The binder covers a patch of mixed structure on its target, a TIR domain-containing protein from metagenomes: a β-strand, the loops near it and the helices to either side. All structures and effects on binding described here are computed predictions, not measurements.

Target sequence: MNLSEGPIDIELLKRKMAGAHSLLIMLSNEYIEGMKDPEDEYHLGLNVQIQQAAKGEQDVYLLIRRPIEKDNFSLVMDMLAGSRLKTIVFFDPEDKEDTEMATRIIRFAMASWA

Starting binder, a nanobody (VHH): EVQLQASGGGFVQPGGSLRLSCAASGATLSTGSMGWFRQAPGKEREFVSAIRSYPVDFHYYADSVKGRFTISRDNSKNTVYLQMNSLRAEDTATYYCAWGRAFLLGGNYPYWGQGTQVTVSS

In silico complex, binder last:
Amino acid sequence: MNLSEGPIDIELLKRKMAGAHSLLIMLSNEYIEGMKDPEDEYHLGLNVQIQQAAKGEQDVYLLIRRPIEKDNFSLVMDMLAGSRLKTIVFFDPEDKEDTEMATRIIRFAMASWA
Amino acid sequence: EVQLQASGGGFVQPGGSLRLSCAASGATLSTGSMGWFRQAPGKEREFVSAIRSYPVDFHYYADSVKGRFTISRDNSKNTVYLQMNSLRAEDTATYYCAWGRAFLLGGNYPYWGQGTQVTVSS
């Protein structure tokens, strides 16, 4: 249930994710493009999140900002093969009601943990 | 007032095929996600497959049915289909369709159709 944005301490991120019961990963075209580019500030952080999710050890929830390109979405879904994917919610960040609804759906879906 | 009508169930021998349909009214399939779930007697309801067209075309299958079942949709009929091939005894269940704005593999959809029975037996 951990989110990190921007450049981060990779070792701290790895420790936090290893202890989490669920993983919430926020995605957008910009984040996914950054994941592909070693010089981008999001490259390591998002890659670590996706790699942890792909291990299949935690429930995975995706919160995806619209618009989203099909090729970027397909790439992430391929990388998440083997994951325990539970929920995907798409939302428009320019629409406050849509954003609030998406947040409630994700929070409700993630309510279970041990 | 979303209404979903599931149909197409029946009796079939192992290895046979069936095609389920879920016709929607009061909802446009292109604005949400449609899922198929199934429940056998004495078991919990489980995810089978789901499809969505916006913002991207996407479909997903439970591992237990991947390669045997195919989900598709016909927007002109506002209907989603589940083609079930190579059926096995363990596919015997009541099959339900559901609709909602989120892609929900855990089955917490707000709208559900009535079930259609699939029985695979010699």

Numbering runs sequentially along each chain and follows no antibody scheme. The binder's CDR2 (R52, Y54, P55, V56, F58) lies over target R66, I68, K70, F73, M77, I88 and F90. Its CDR3 follows target L85 to I88, making backbone hydrogen bonds, and reaches D98 and M101. Each round is compared with the baseline, the best design up to that point.

Round 1 makes Y54Q/F103D, which is predicted to weaken binding. In the baseline, binder Y54 rests against target R66 and hydrogen-bonds to it, while F103 covers target I88 and pairs with its backbone. The variant cannot be placed reliably. Losing either ring could be responsible, as could putting a carboxylate beside the hydrophobic I88.

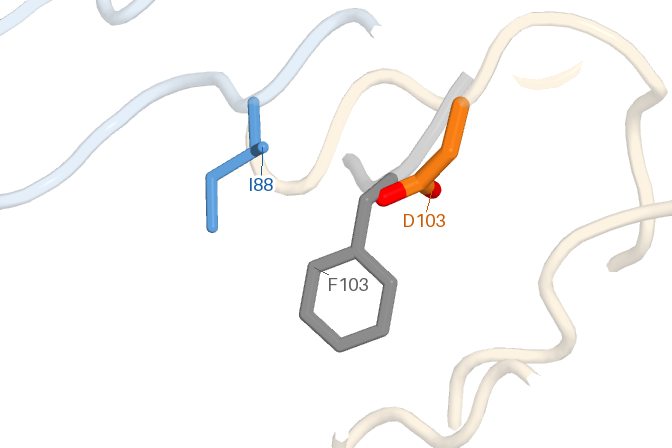
F103D beside target I88, with the old side chain in gray, the new one in orange and target residues in blue. Only one of the repeated predictions is pictured each time, with dashes for its possible hydrogen bonds; the text follows the consensus of the predictions, so the two can differ.

Round 2 tries F58W/R101G, and the result is expected to be a weaker binder. Binder F58 sits among the nonpolar target residues F73, M77 and I88, and R101 forms a salt bridge with target D98 and touches M101. No dependable binding mode emerges. Tryptophan may be too bulky, or glycine may loosen CDR3, but the two effects cannot be separated.

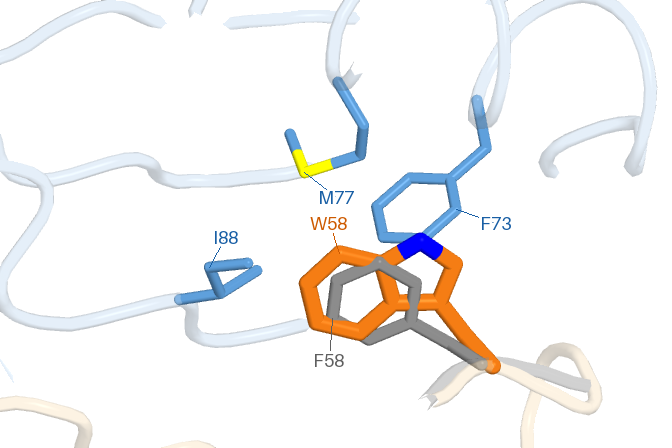
F58W with target F73, M77 and I88.

In round 3, R101Q is predicted to be neutral. The salt bridge to target D98 and the contact with M101 give way to a faint touch on target I105. The ion pair apparently contributes little, as is common for charges that water can also satisfy. The baseline keeps R101.

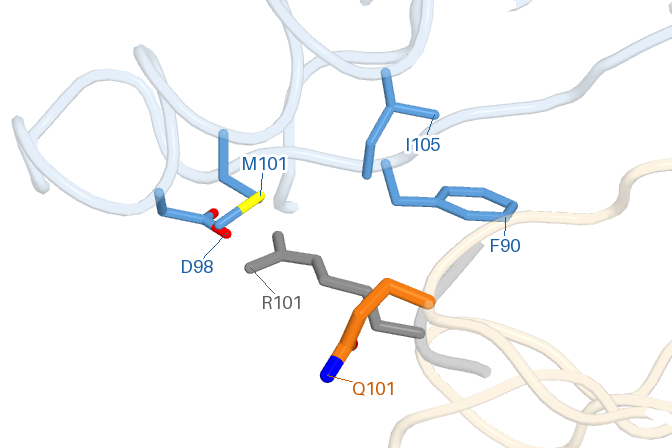
R101Q with target F90, D98, M101 and I105.

L104R, in round 4, is predicted to be deleterious. Binder L104 lies against T87 of the target strand, whereas the arginine variant has no well-defined position on the target. A long, charged side chain may be a poor replacement for nonpolar contact here.

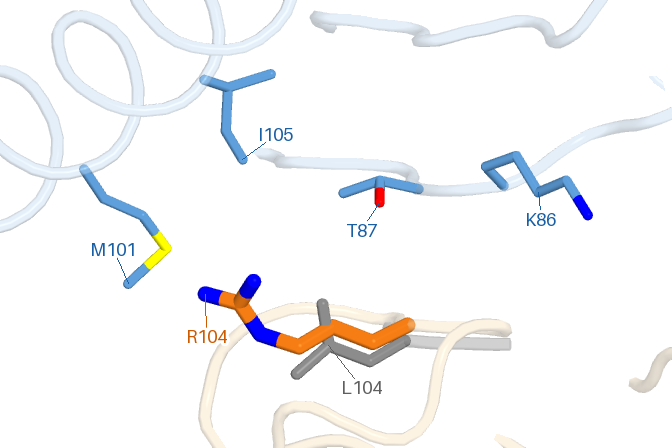
L104R with target K86, T87, M101 and I105.

With P55F in round 5, the design is expected to be a weaker binder. Binder P55 nestles between target R66, I68 and F90, and with phenylalanine the placement becomes uncertain. Proline is compact and restrains the backbone, so the substitution could both crowd the site and reshape CDR2.

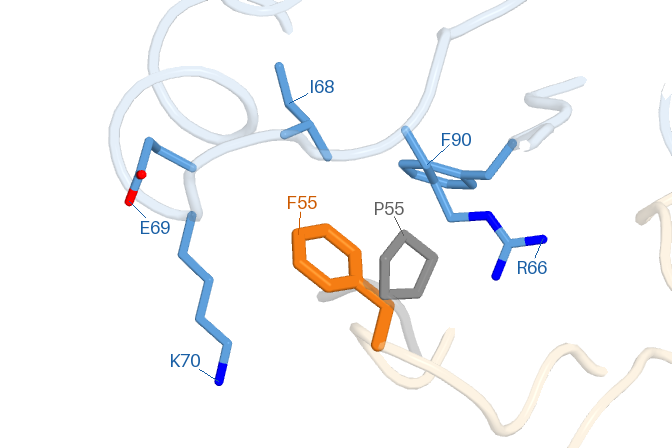
P55F with target R66, I68, E69, K70 and F90.

Round 6 combines R101L/L105I, which is predicted to strengthen binding and becomes the baseline. Binder L101 gives up arginine's contacts with target D98 and M101 and makes no persistent new ones. Binder I105 does what leucine did, lying against target L85 and K86 and hydrogen-bonding to the K86 backbone. The contacts do not explain the gain. Isoleucine's preference for an extended backbone might help, but neither substitution can be credited alone.

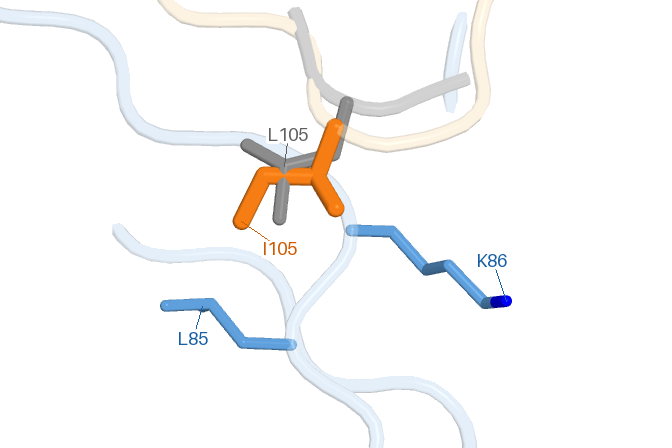
L105I with target L85 and K86.

Round 7 introduces L104Y, which is predicted to be beneficial and is carried forward. Where leucine met target T87, tyrosine lies against I105 on a target helix, and binder A102 gains contact with target V89. The longer, flat side chain seems to reach a hydrophobic surface that leucine misses, perhaps settling the loop against the strand as well.

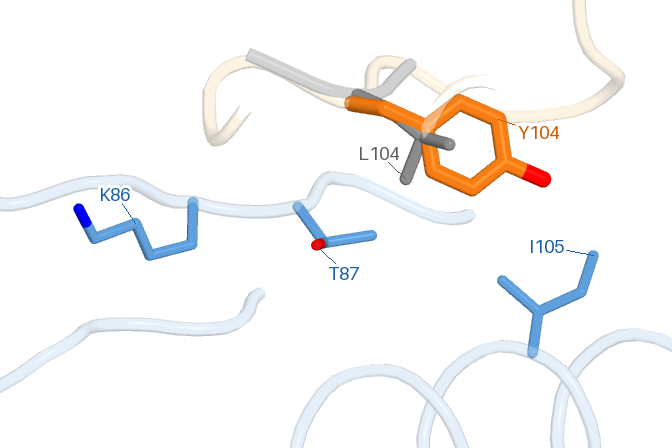
L104Y with target K86, T87 and I105.

F103I, in round 8, is expected to give a much stronger binder and joins the baseline. Binder F103 touched target I88 and F90. Isoleucine gives up F90 but keeps both the side-chain contact and the backbone hydrogen bond with I88, while binder F58 recovers its own contact with I88. A smaller, β-branched residue plausibly suits the strand-like pairing and leaves room for CDR2 to close in.

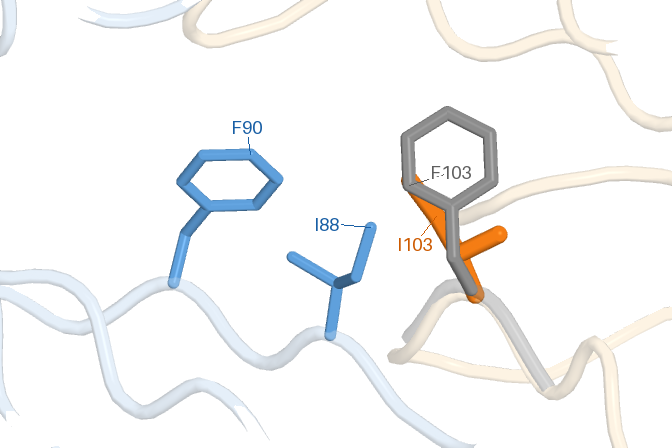
F103I with target I88 and F90.

In round 9, N108I is predicted to weaken binding greatly. Binder N108 only grazes target A109 and S112, yet the isoleucine variant cannot be docked with confidence. Such light contacts do not account for the loss. Asparagine, which follows two glycines, may support a turn in CDR3 that a β-branched residue adopts poorly.

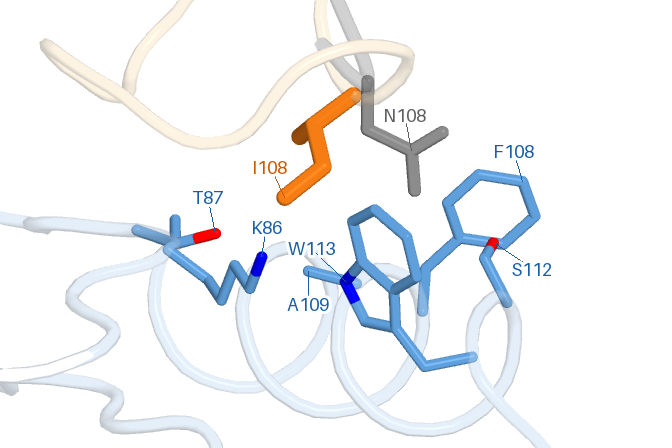
N108I, laid onto the earlier design's pose, with target K86, T87, F108, A109, S112 and W113.

Round 10 makes D57E, which is predicted to be strongly deleterious. Binder D57 has no lasting contact with the target, and glutamate merely brushes target K70. The charge is unchanged and the contacts offer no explanation. One possibility is that the shorter aspartate helps shape CDR2 between V56 and F58.

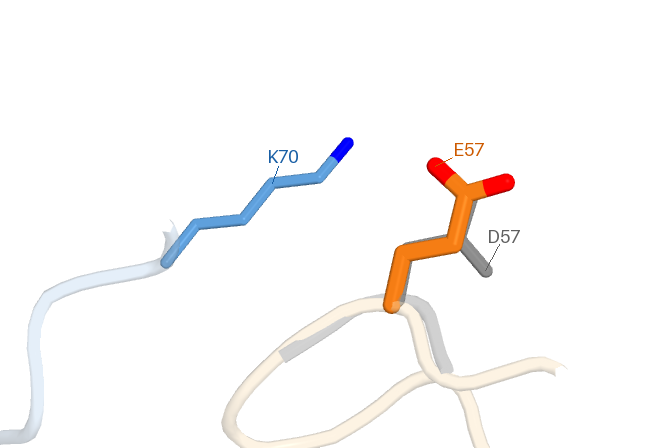
D57E beside target K70.

The Y104D variant of round 11 is expected to be a weaker binder. Aspartate gains a hydrogen bond to target T87 but gives up tyrosine's contact with target I105. Elsewhere, binder A102 leaves target V89, binder I105 leaves target L85, and binder G106 loses a backbone hydrogen bond that it makes to target K86 in the baseline. The new polar bond appears not to make up for a looser CDR3.

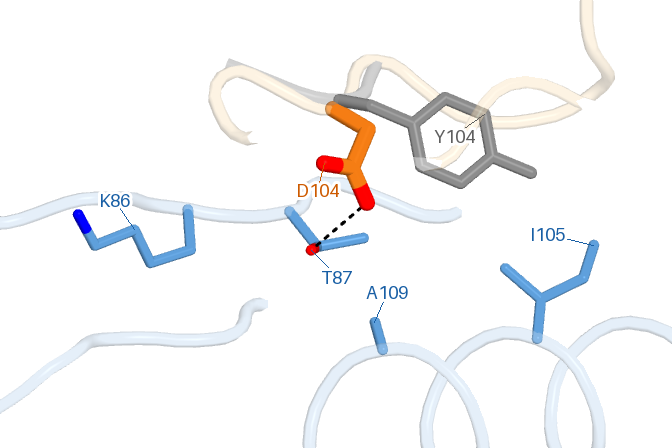
Y104D with target K86, T87, I105 and A109.

Round 12 tries I103R, and binding is predicted to weaken sharply. Binder I103 engages target I88 through both side chain and backbone, while arginine leaves the complex without a reliable arrangement. This nonpolar site probably accommodates charge poorly, which would also fit the earlier variant containing F103D.

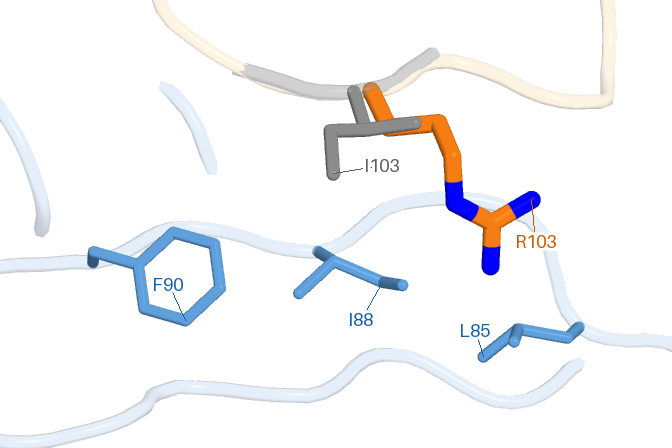
I103R, laid onto the earlier design's pose, with target L85, I88 and F90.

N108R, in round 13, is predicted to be deleterious. In place of asparagine's light touch on target A109 and S112, arginine hydrogen-bonds to the backbone of target F108, A109 and A111 and lies against W113. These added contacts do not explain the outcome. As with N108I, the cost may lie in the conformation of the binder's own loop.

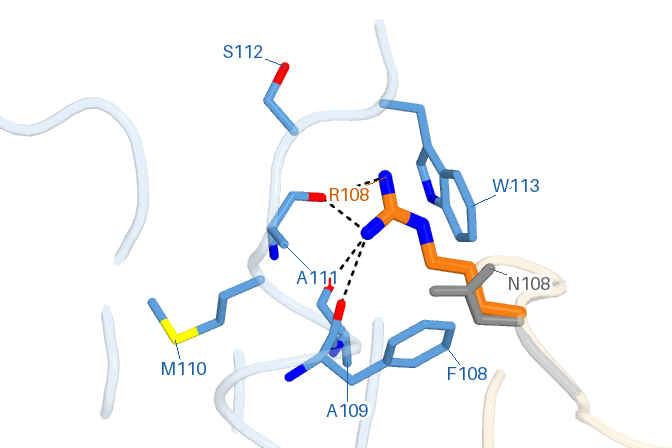
N108R with target F108, A109, M110, A111, S112 and W113.

In round 14, Y54L is predicted to weaken binding. Binder Y54 both hydrogen-bonds to target R66 and rests against it, whereas leucine keeps no regular contact. Tyrosine offers arginine a flat ring and a polar hydroxyl, so hydrophobicity alone is probably not enough.

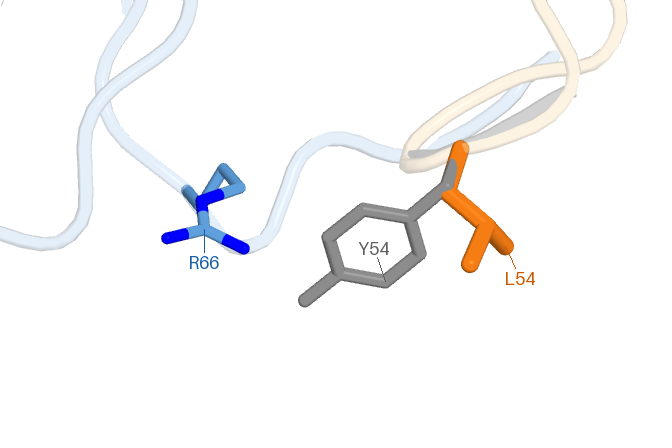
Y54L beside target R66.

Round 15 pairs V56T/L101K, giving what is expected to be a far weaker binder. Binder V56 fits against target K70, F73 and F90, but threonine retains only a glancing contact with K70. Binder L101 skims target M101 and I105 in this baseline, while lysine lies against M101 and forms a salt bridge with target E97. Binder Y104 also loses target I105. A hydroxyl among aromatic rings is a plausible cause, though neither substitution is tested alone.

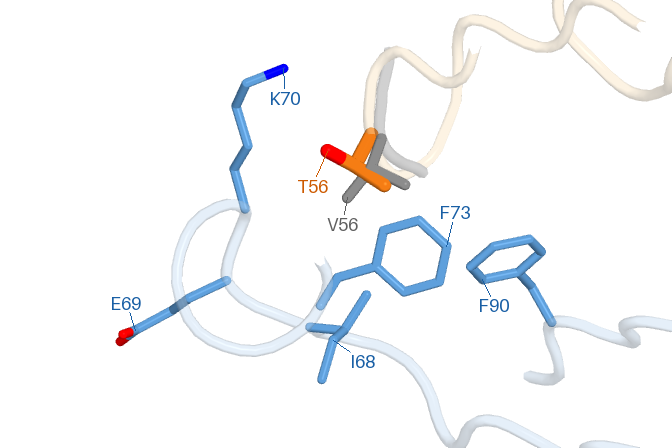
V56T with target I68, E69, K70, F73 and F90.

For F58S, in round 16, the effect is predicted to be strongly deleterious. Binder F58 spans target F73, M77 and I88, and with serine no trustworthy complex is modelled. A small polar side chain presumably leaves this hydrophobic patch uncovered.

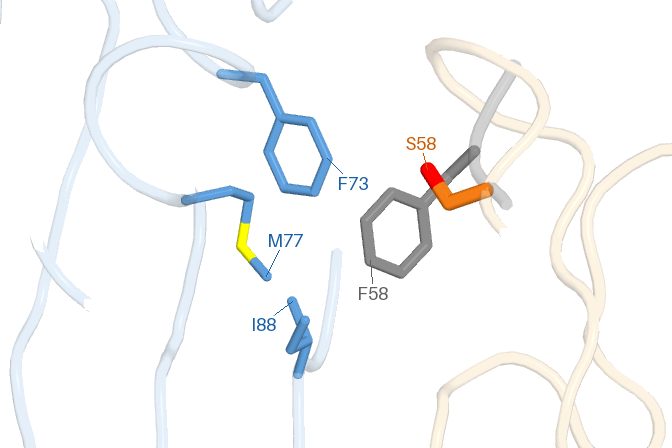
F58S with target F73, M77 and I88.

Round 17 makes L101V/Y104S, which is predicted to weaken binding by a large margin. Binder V101, like leucine, stays at the fringe, just reaching target I105. Serine loses tyrosine's contact with that residue and only skims target K86 and T87, and binder A102 again leaves target V89. This resembles Y104D and points to the missing ring, although valine may contribute.

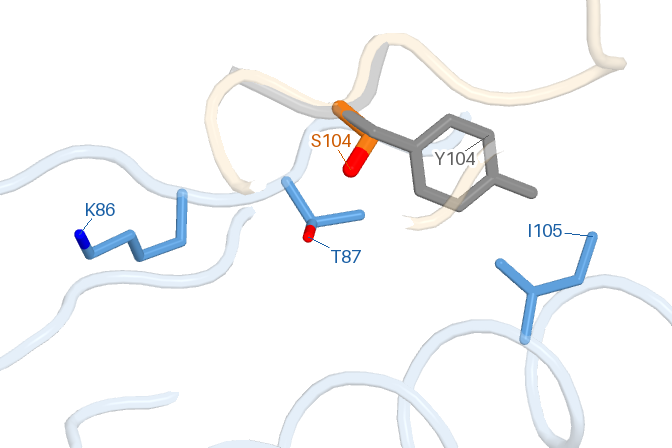
Y104S with target K86, T87 and I105.

Round 18 applies Y104L, and the design is expected to be a weaker binder. Leucine returns to target T87 and gives up target I105. This mirrors round 7 and suggests that tyrosine's reach still matters with isoleucine at binder position 103.

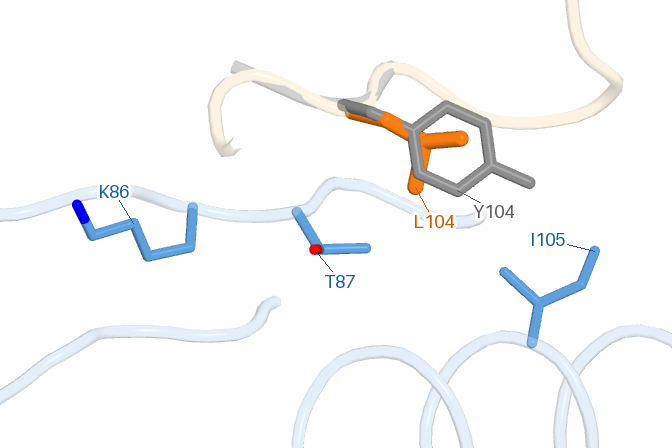
Y104L with target K86, T87 and I105.

The best design overall is the round 8 baseline, carrying R101L/F103I/L104Y/L105I. It is predicted to bind far more strongly than the starting nanobody, and its interface is modelled with confidence.

Final sequence: EVQLQASGGGFVQPGGSLRLSCAASGATLSTGSMGWFRQAPGKEREFVSAIRSYPVDFHYYADSVKGRFTISRDNSKNTVYLQMNSLRAEDTATYYCAWGLAIYIGGNYPYWGQGTQVTVSS

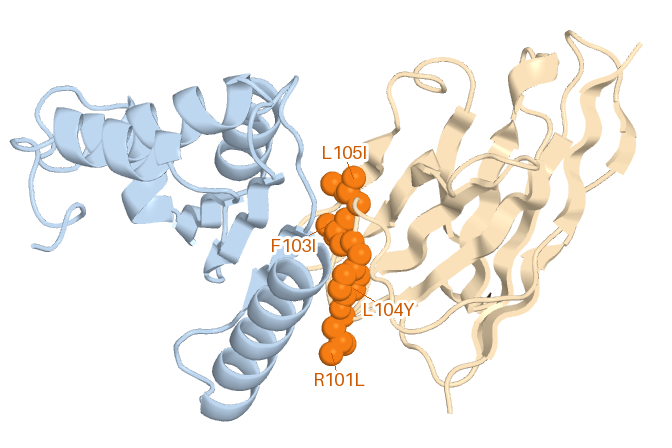
The whole final complex, with the target in pale blue, the binder in pale orange and the side chains that differ from the start as orange spheres.

On this target, the predictions favor a CDR3 that pairs with the backbone at target K86 and I88 and covers the nonpolar surface alongside. Binder position 103 does best with a compact, β-branched hydrophobe against target I88, and position 104 with tyrosine reaching target I105. Binder I105 and G106 hold the K86 backbone, and A102 meets target V89. Position 101 appears not to need a salt bridge.

In CDR2, the predictions favor keeping the starting residues: R52 against target F90, tyrosine at 54 for target R66, proline at 55, a small nonpolar residue at 56 for target F73 and F90, and phenylalanine at 58 for target F73, M77 and I88. They argue against charge at binder positions 103 and 104, a large ring at 55 and a small polar residue at 58. Binder D57 and N108 are also best kept despite making little contact, and a new hydrogen bond or salt bridge is not in itself a sign of stronger predicted binding.